# Fitting a nanobody to a fungal DUF4334 protein

On the surface of a DUF4334 domain-containing protein from the *Colletotrichum destructivum* species complex, loops, strands and a stretch of helix meet in a mixed patch. Phenylalanines, a proline and other nonpolar residues lie among glutamates and a lysine. This is the surface our nanobody covers.

Target sequence: MPKTLEQQFAELTKAGRIEEAAVIAVFDQLKAIPPEFMLGKWDGFPIDTSHTATEQPFKWAGKDFRSLDDVDPVREIKYRGLLTAGMIYDDFPRIDSFRFVDENTVLGAMEDKNVENNRPVWFYMRRM

Starting nanobody: EVQLVESGGGLVQAGGSLRLSCVASGINIEDDFLAWYRQPPGNERDWVATIIGSNGIYADSVKGRFTVSRDNAKNTLYLQMNSLEPEDTATYYCWDHDNRIWGQGTLVTVSS

Predicted starting complex, target first:
Amino acid sequence: MPKTLEQQFAELTKAGRIEEAAVIAVFDQLKAIPPEFMLGKWDGFPIDTSHTATEQPFKWAGKDFRSLDDVDPVREIKYRGLLTAGMIYDDFPRIDSFRFVDENTVLGAMEDKNVENNRPVWFYMRRM
Amino acid sequence: EVQLVESGGGLVQAGGSLRLSCVASGINIEDDFLAWYRQPPGNERDWVATIIGSNGIYADSVKGRFTVSRDNAKNTLYLQMNSLEPEDTATYYCWDHDNRIWGQGTLVTVSS
């Protein structure tokens, strides 16, 4: 039997290198989330698609969305054909776009026009 | 033929309770992200609550007083409003985020 979407997502969370095409195939199947879904505390986890940002010794910190208009505001953003919750960074030319995995998990793409010709950093977040 | 219809609004004294209903027809709302918004007189539409699965997410102004729920068998979204305050006076709208459809609204007036 072909893998379910849940099983496909689980493969993306494994340690080691993940093919970007596999991440995109999952991401494009996930449905949009409203901005208020992001309220609360989240841990972030990079997916290693051999992106420069994920290969450096960066600390991946959690995020606490106390309101949609606070630091790094959350809006609906169109990305890859779907209007979904996204985060606009206050301090960097970056935008995250999130899609629904389950009530406690989102899959995200971080775009930064100054990094790798805007190739996204892929990550997932889990609600704390 | 696709529509959301709110009901249950009315005049209520401060401290009172109301239960709003939003019945969907022409679509199945079982797996949808559903929300209540409200528009106070002369103001913009404000978010009130969203239900995702069985979990409610609430605006700070209504936390602890309002409860959003759904009955999938009746294709219906509910808003239980307790400890009502005059500031809760508004037209209340249901919203289906997945289908991008608004209801027509139901007026709630809370008198002091």

All structures and outcomes here come from computation, not from laboratory measurement. Each mutant is built on the best design so far and compared with it. Residues are numbered sequentially along each chain, not by an antibody convention.

## 1. What does H97L do in CDR3?

The binder's His97 rests against target Ile33 and Pro34 and hydrogen-bonds to target Glu76. Leucine is expected to reduce affinity sharply, so histidine stays. No reliable binding pose emerges, and either the lost ring or the lost hydrogen bond could be responsible.

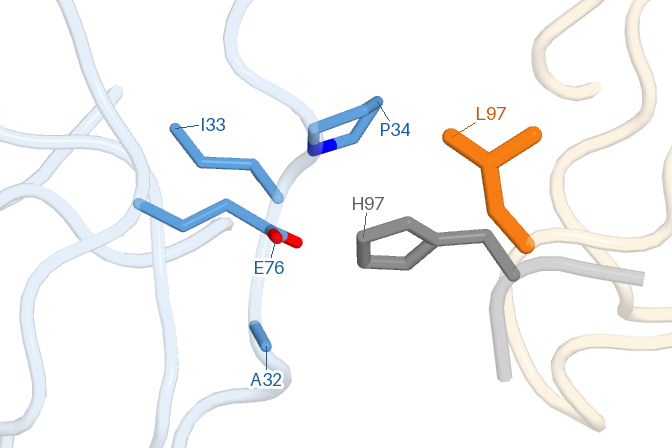
H97L with the old side chain in gray, the new one in orange, and target Ala32, Ile33, Pro34 and Glu76 in blue. Each close-up shows one of several predicted models, with close polar atoms joined by dashes; the text goes by what most predictions agree on, which may be fewer bonds.

## 2. How does the framework respond to T50Y?

At the edge of CDR2, binder Thr50 touches and hydrogen-bonds to target Glu36. Predicted affinity is essentially unchanged, and the change is not kept. Tyrosine lies against target Pro34 and Glu36, and neighboring binder residues gain contacts, but neither it nor binder Trp47 hydrogen-bonds to Glu36. Extra packing may offset the lost bonds.

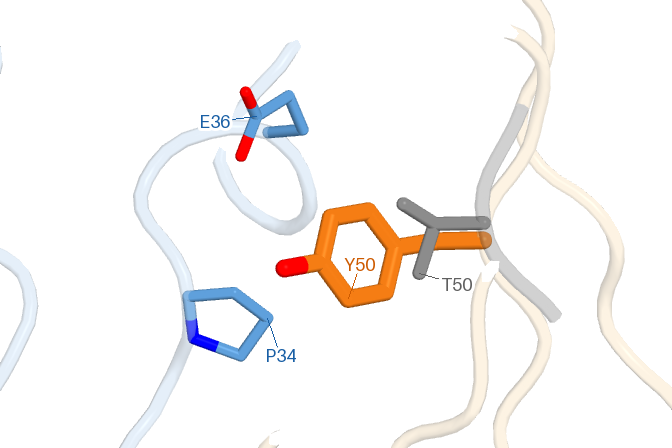
T50Y beside target Pro34 and Glu36.

## 3. What happens with F33Y, I52P and G53S together?

In CDR1, binder Phe33 sits against target Lys31, Ile33, Pro34 and Phe100. In CDR2, Ile52 meets target Phe37, and Gly53 grazes target Glu103. The mutant scores far below the starting design and has no dependable pose. A buried hydroxyl or a proline-distorted backbone could be at fault, but the changes cannot be separated.

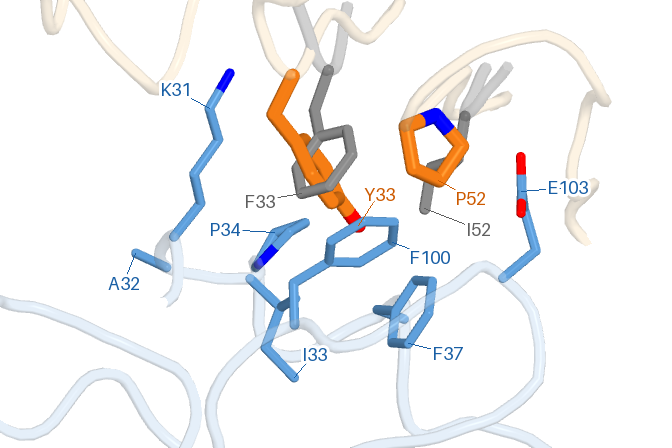
F33Y and I52P near target Lys31, Pro34, Phe37 and Phe100.

## 4. What does a charge do in I57E?

Binder Ile57, in CDR2, only brushes target Glu36, Phe37 and Leu39. Glutamate is expected to reduce affinity greatly, and the nanobody's placement becomes uncertain. A negative charge probably sits poorly beside another glutamate and nonpolar side chains.

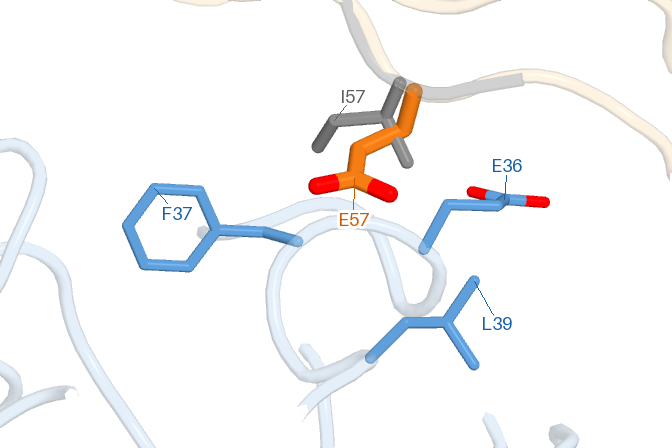
I57E facing target Glu36, Phe37 and Leu39.

## 5. How do F33W, G53H and S54T fare?

These changes enlarge binder Phe33, which contacts target Pro34 and Phe100 among others, and binder Gly53 and Ser54, which just reach target Glu103. The combination scores far below the start. Crowding is plausible, though without a trustworthy pose no single change can be blamed.

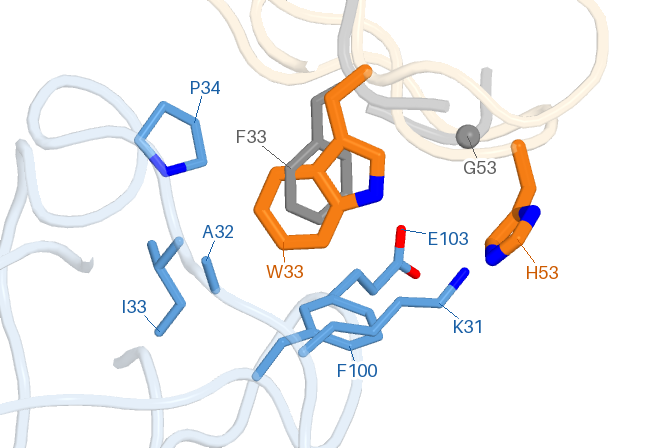
F33W and G53H with target Lys31, Pro34, Phe100 and Glu103.

## 6. What about G53D, S54L and I57F?

Binder Gly53 and Ser54 skim target Glu103, while binder Ile57 lightly touches target Glu36, Phe37 and Leu39. A large drop in affinity is predicted, with no settled pose. The aspartate might repel Glu103, or the larger side chains might not fit.

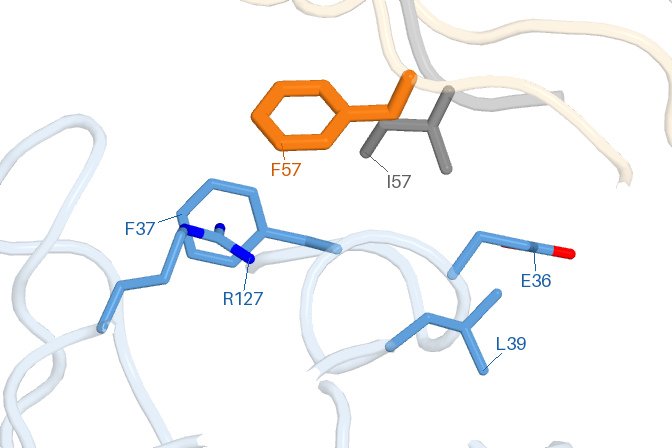
I57F near target Glu36, Phe37, Leu39 and Arg127.

## 7. What does F33P do in CDR1?

This time binder Phe33, whose ring spans target Lys31, Ile33, Pro34 and Phe100, is changed alone. Proline scores far below it and yields no convincing complex. It probably cannot cover the same surface, and it may also strain the backbone.

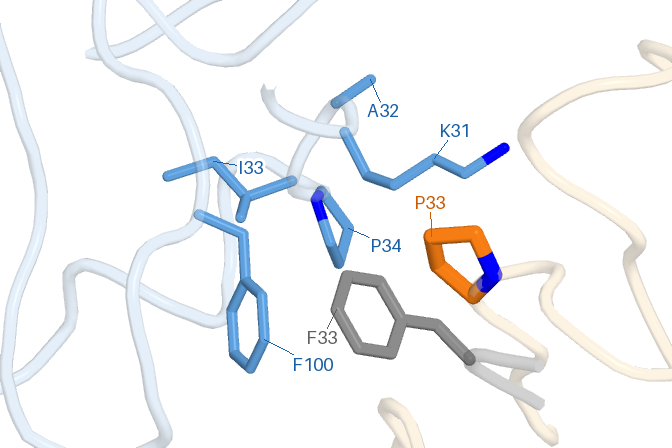
F33P against target Lys31, Ile33, Pro34 and Phe100.

## 8. How does I57Y compare?

An aromatic ring replaces binder Ile57 at its glancing contact with target Glu36, Phe37 and Leu39. This is expected to reduce affinity severely. The pose is unreliable, but the result suggests that the position is selective about shape despite its light contact.

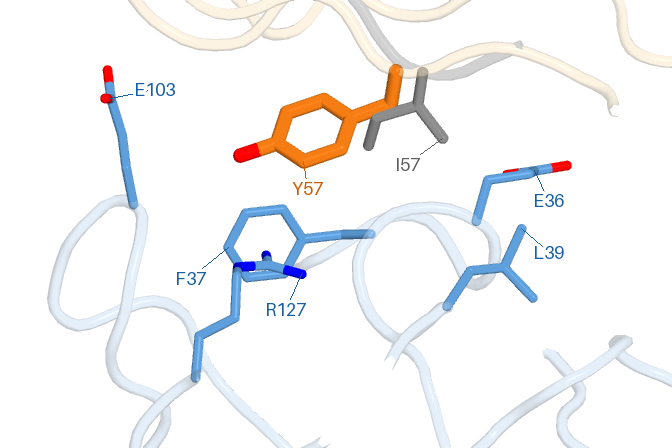
I57Y among target Glu36, Phe37, Leu39, Glu103 and Arg127.

## 9. What follows from T50R?

Binder Thr50 hydrogen-bonds to target Glu36, and arginine puts a positive charge in its place. The mutant scores far below the starting design, which remains the best design so far. No credible pose shows a salt bridge. Since tyrosine is tolerated, the likely trouble is arginine's reach or the cost of burying its charge, more than bulk alone.

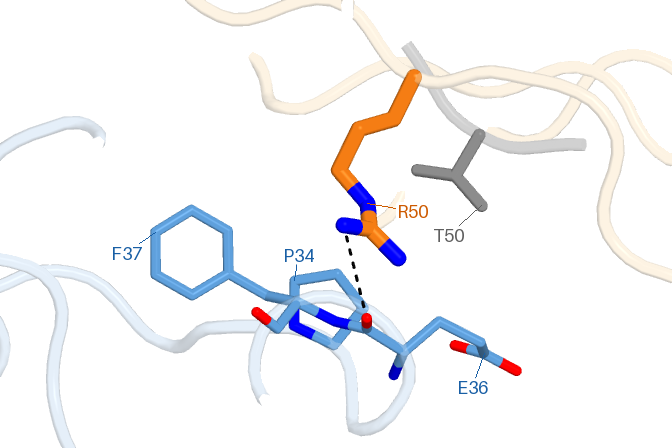
T50R next to target Pro34, Glu36 and Phe37.

## 10. Does side-chain branching matter in I52L?

Binder Ile52 leans on target Phe37. Its isomer leucine is expected to enhance affinity, and this mutant becomes the best design so far. Leu52 contacts target Phe100 instead, while binder Phe33 picks up target Phe37 and leaves target Ile33. Binder Trp47 loses target Leu39. The shifted branch may let the nanobody settle more snugly around the target's phenylalanines.

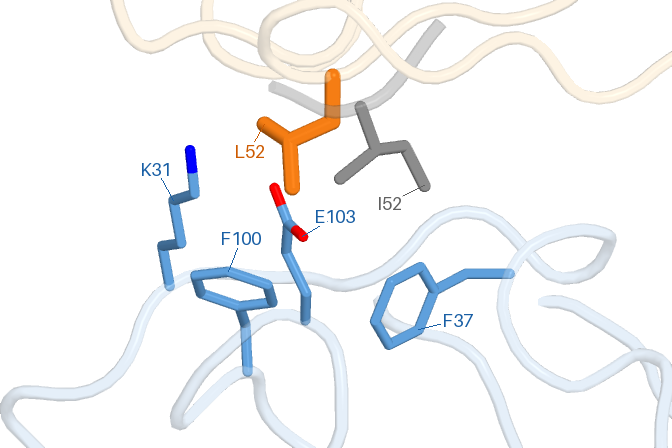
I52L with target Lys31, Phe37, Phe100 and Glu103.

## 11. What is the effect of H97F?

Binder His97 now touches target Ala32 and Pro34 and still hydrogen-bonds to target Glu76. The mutant scores above the best design so far, so H97F is carried forward with I52L. Phe97 covers target Ala32, Ile33 and Pro34 without the hydrogen bond, while binder Asp98 loses some contact with target Lys31. Given the result for leucine, a flat ring seems to matter more here than the bond.

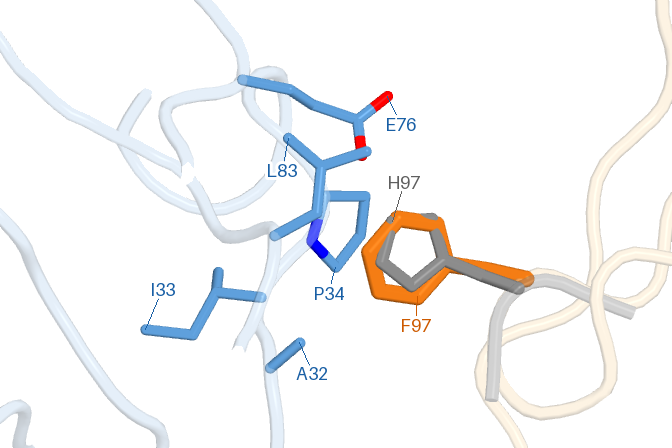
H97F beside target Ala32, Ile33, Pro34 and Glu76.

## 12. Where do F33K, I57V and F97L lead?

Binder Phe33 and Phe97 share target Pro34 and cover its surroundings, while binder Ile57 grazes the target around Phe37. Replacing all three is expected to reduce affinity steeply, and no clear pose remains. Losing the rings is a likely cause, in line with earlier single changes, though nothing is isolated here.

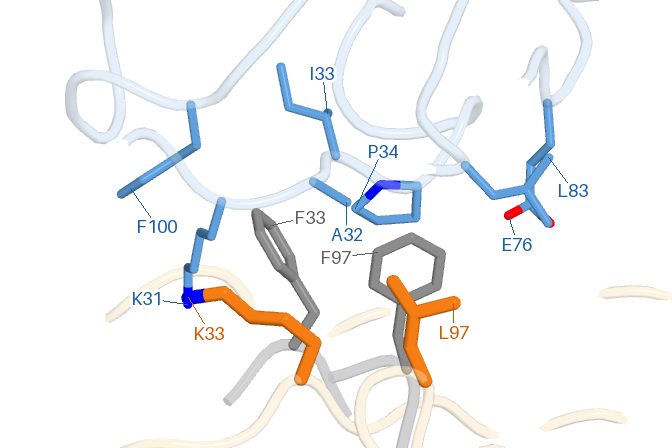
F33K and F97L, overlaid on the earlier design's pose, near target Lys31, Pro34, Glu76 and Phe100.

## 13. What difference does D98T make?

In CDR3, binder Asp98 forms a salt bridge with target Lys31. Threonine scores far below aspartate and is dropped. It makes no lasting target contact, binder Arg100 loses its hydrogen bond to the backbone of target Leu83, and binder Leu52 slips from target Phe100 to Phe37. The salt bridge may help hold the whole loop in place.

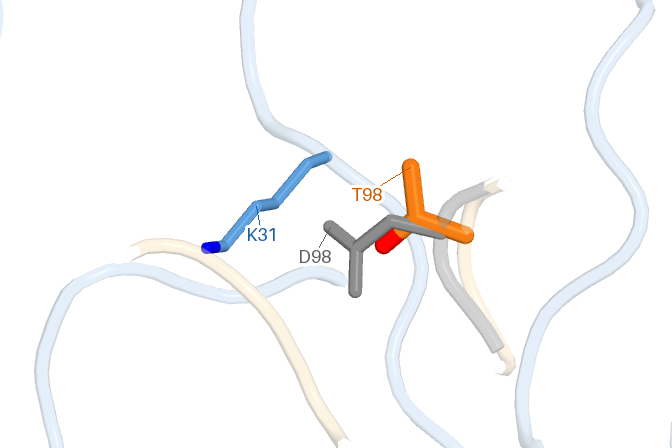
D98T and target Lys31.

## 14. How do F33V, F97L and D98F act together?

Binder Phe33 and Phe97 pack around target Pro34, and binder Asp98 pairs with target Lys31. This mutant scores far below the best design so far and cannot be placed with confidence. It removes both rings and the charge, and any of those losses could contribute.

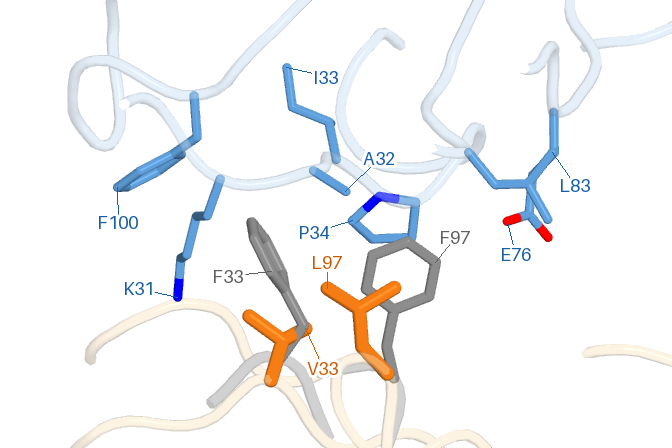
F97L and F33V, overlaid on the earlier design's pose, with target Lys31, Ile33, Pro34 and Phe100.

## 15. What do L52I, N55L and I57L do in CDR2?

Binder Leu52 contacts target Phe100, binder Asn55 hydrogen-bonds to target Glu103, and binder Ile57 only skims the target around Phe37. Together the changes are expected to enhance affinity. All are kept, returning position 52 to isoleucine.

Ile52, Leu55 and Leu57 now gather around target Phe37. Ile52 also reaches target Phe100, and Leu55 lies against target Glu103. Binder Ser54 takes over the hydrogen bonding to Glu103, and binder Asp98 regains close contact with target Lys31. Fuller burial of Phe37 is a plausible reason, but the credit belongs to the set.

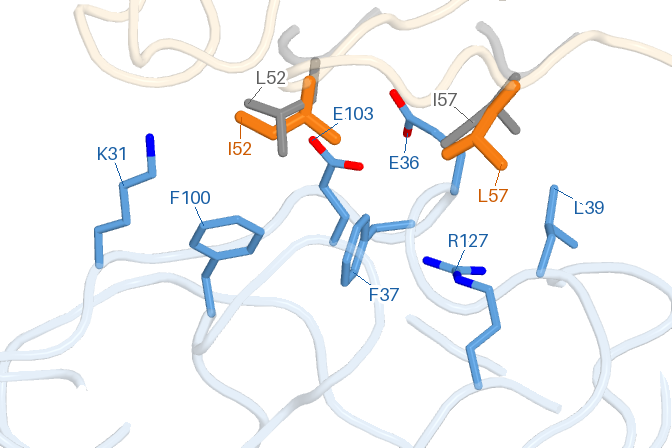
L52I and I57L near target Glu36, Phe37, Leu39 and Phe100.

## 16. What comes of S54R?

Binder Ser54 hydrogen-bonds to target Glu103 through both backbone and side chain. Arginine is expected to reduce affinity, so serine stays. Only the backbone bond survives, no salt bridge appears, and binder Asp98 loses some contact with target Lys31. A short, well-placed hydroxyl apparently suits Glu103 better than a long, flexible cation.

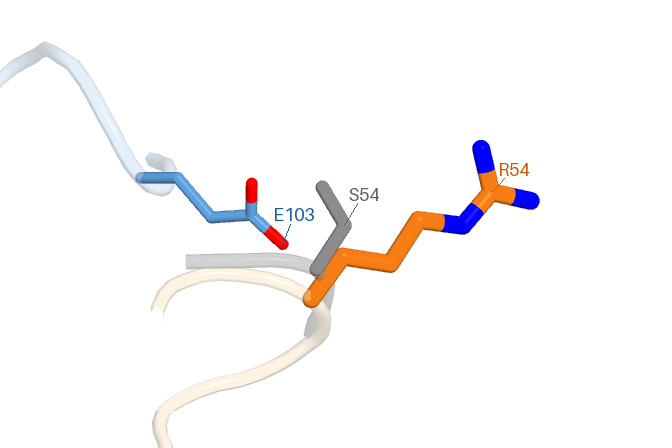
S54R beside target Glu103.

## What this target wants

The best design overall is mutant 15, which differs from the start by N55L, I57L and H97F. It scores far above the starting nanobody, and its interface is predicted with confidence.

Final sequence: EVQLVESGGGLVQAGGSLRLSCVASGINIEDDFLAWYRQPPGNERDWVATIIGSLGLYADSVKGRFTVSRDNAKNTLYLQMNSLEPEDTATYYCWDFDNRIWGQGTLVTVSS

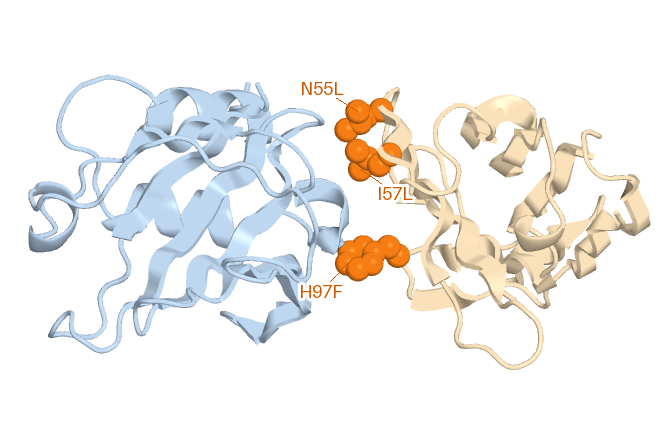
The final complex, with the target in pale blue, the binder in pale orange and the side chains that differ from the start as orange spheres.

The predictions favor a nonpolar center. Phenylalanines at binder positions 33 and 97 cover target Ile33 and Pro34, while aliphatic side chains at binder positions 52, 55 and 57 surround target Phe37.

Around that center, the favored design keeps specific polar partners, most clearly binder Asp98 with target Lys31 and binder Ser54 with target Glu103. Binder Trp47 and Thr50 hydrogen-bond to target Glu36, although tyrosine is tolerated at 50. Binder Asp31 and Arg100 engage target Lys31 and Glu76 respectively, but neither is tested by a change.

The predictions argue against proline at binder position 33, leucine at 97, glutamate or tyrosine at 57, and losing the charge at 98. They also discourage adding arginine simply because a target glutamate is near: at both 50 and 54, it is expected to reduce affinity.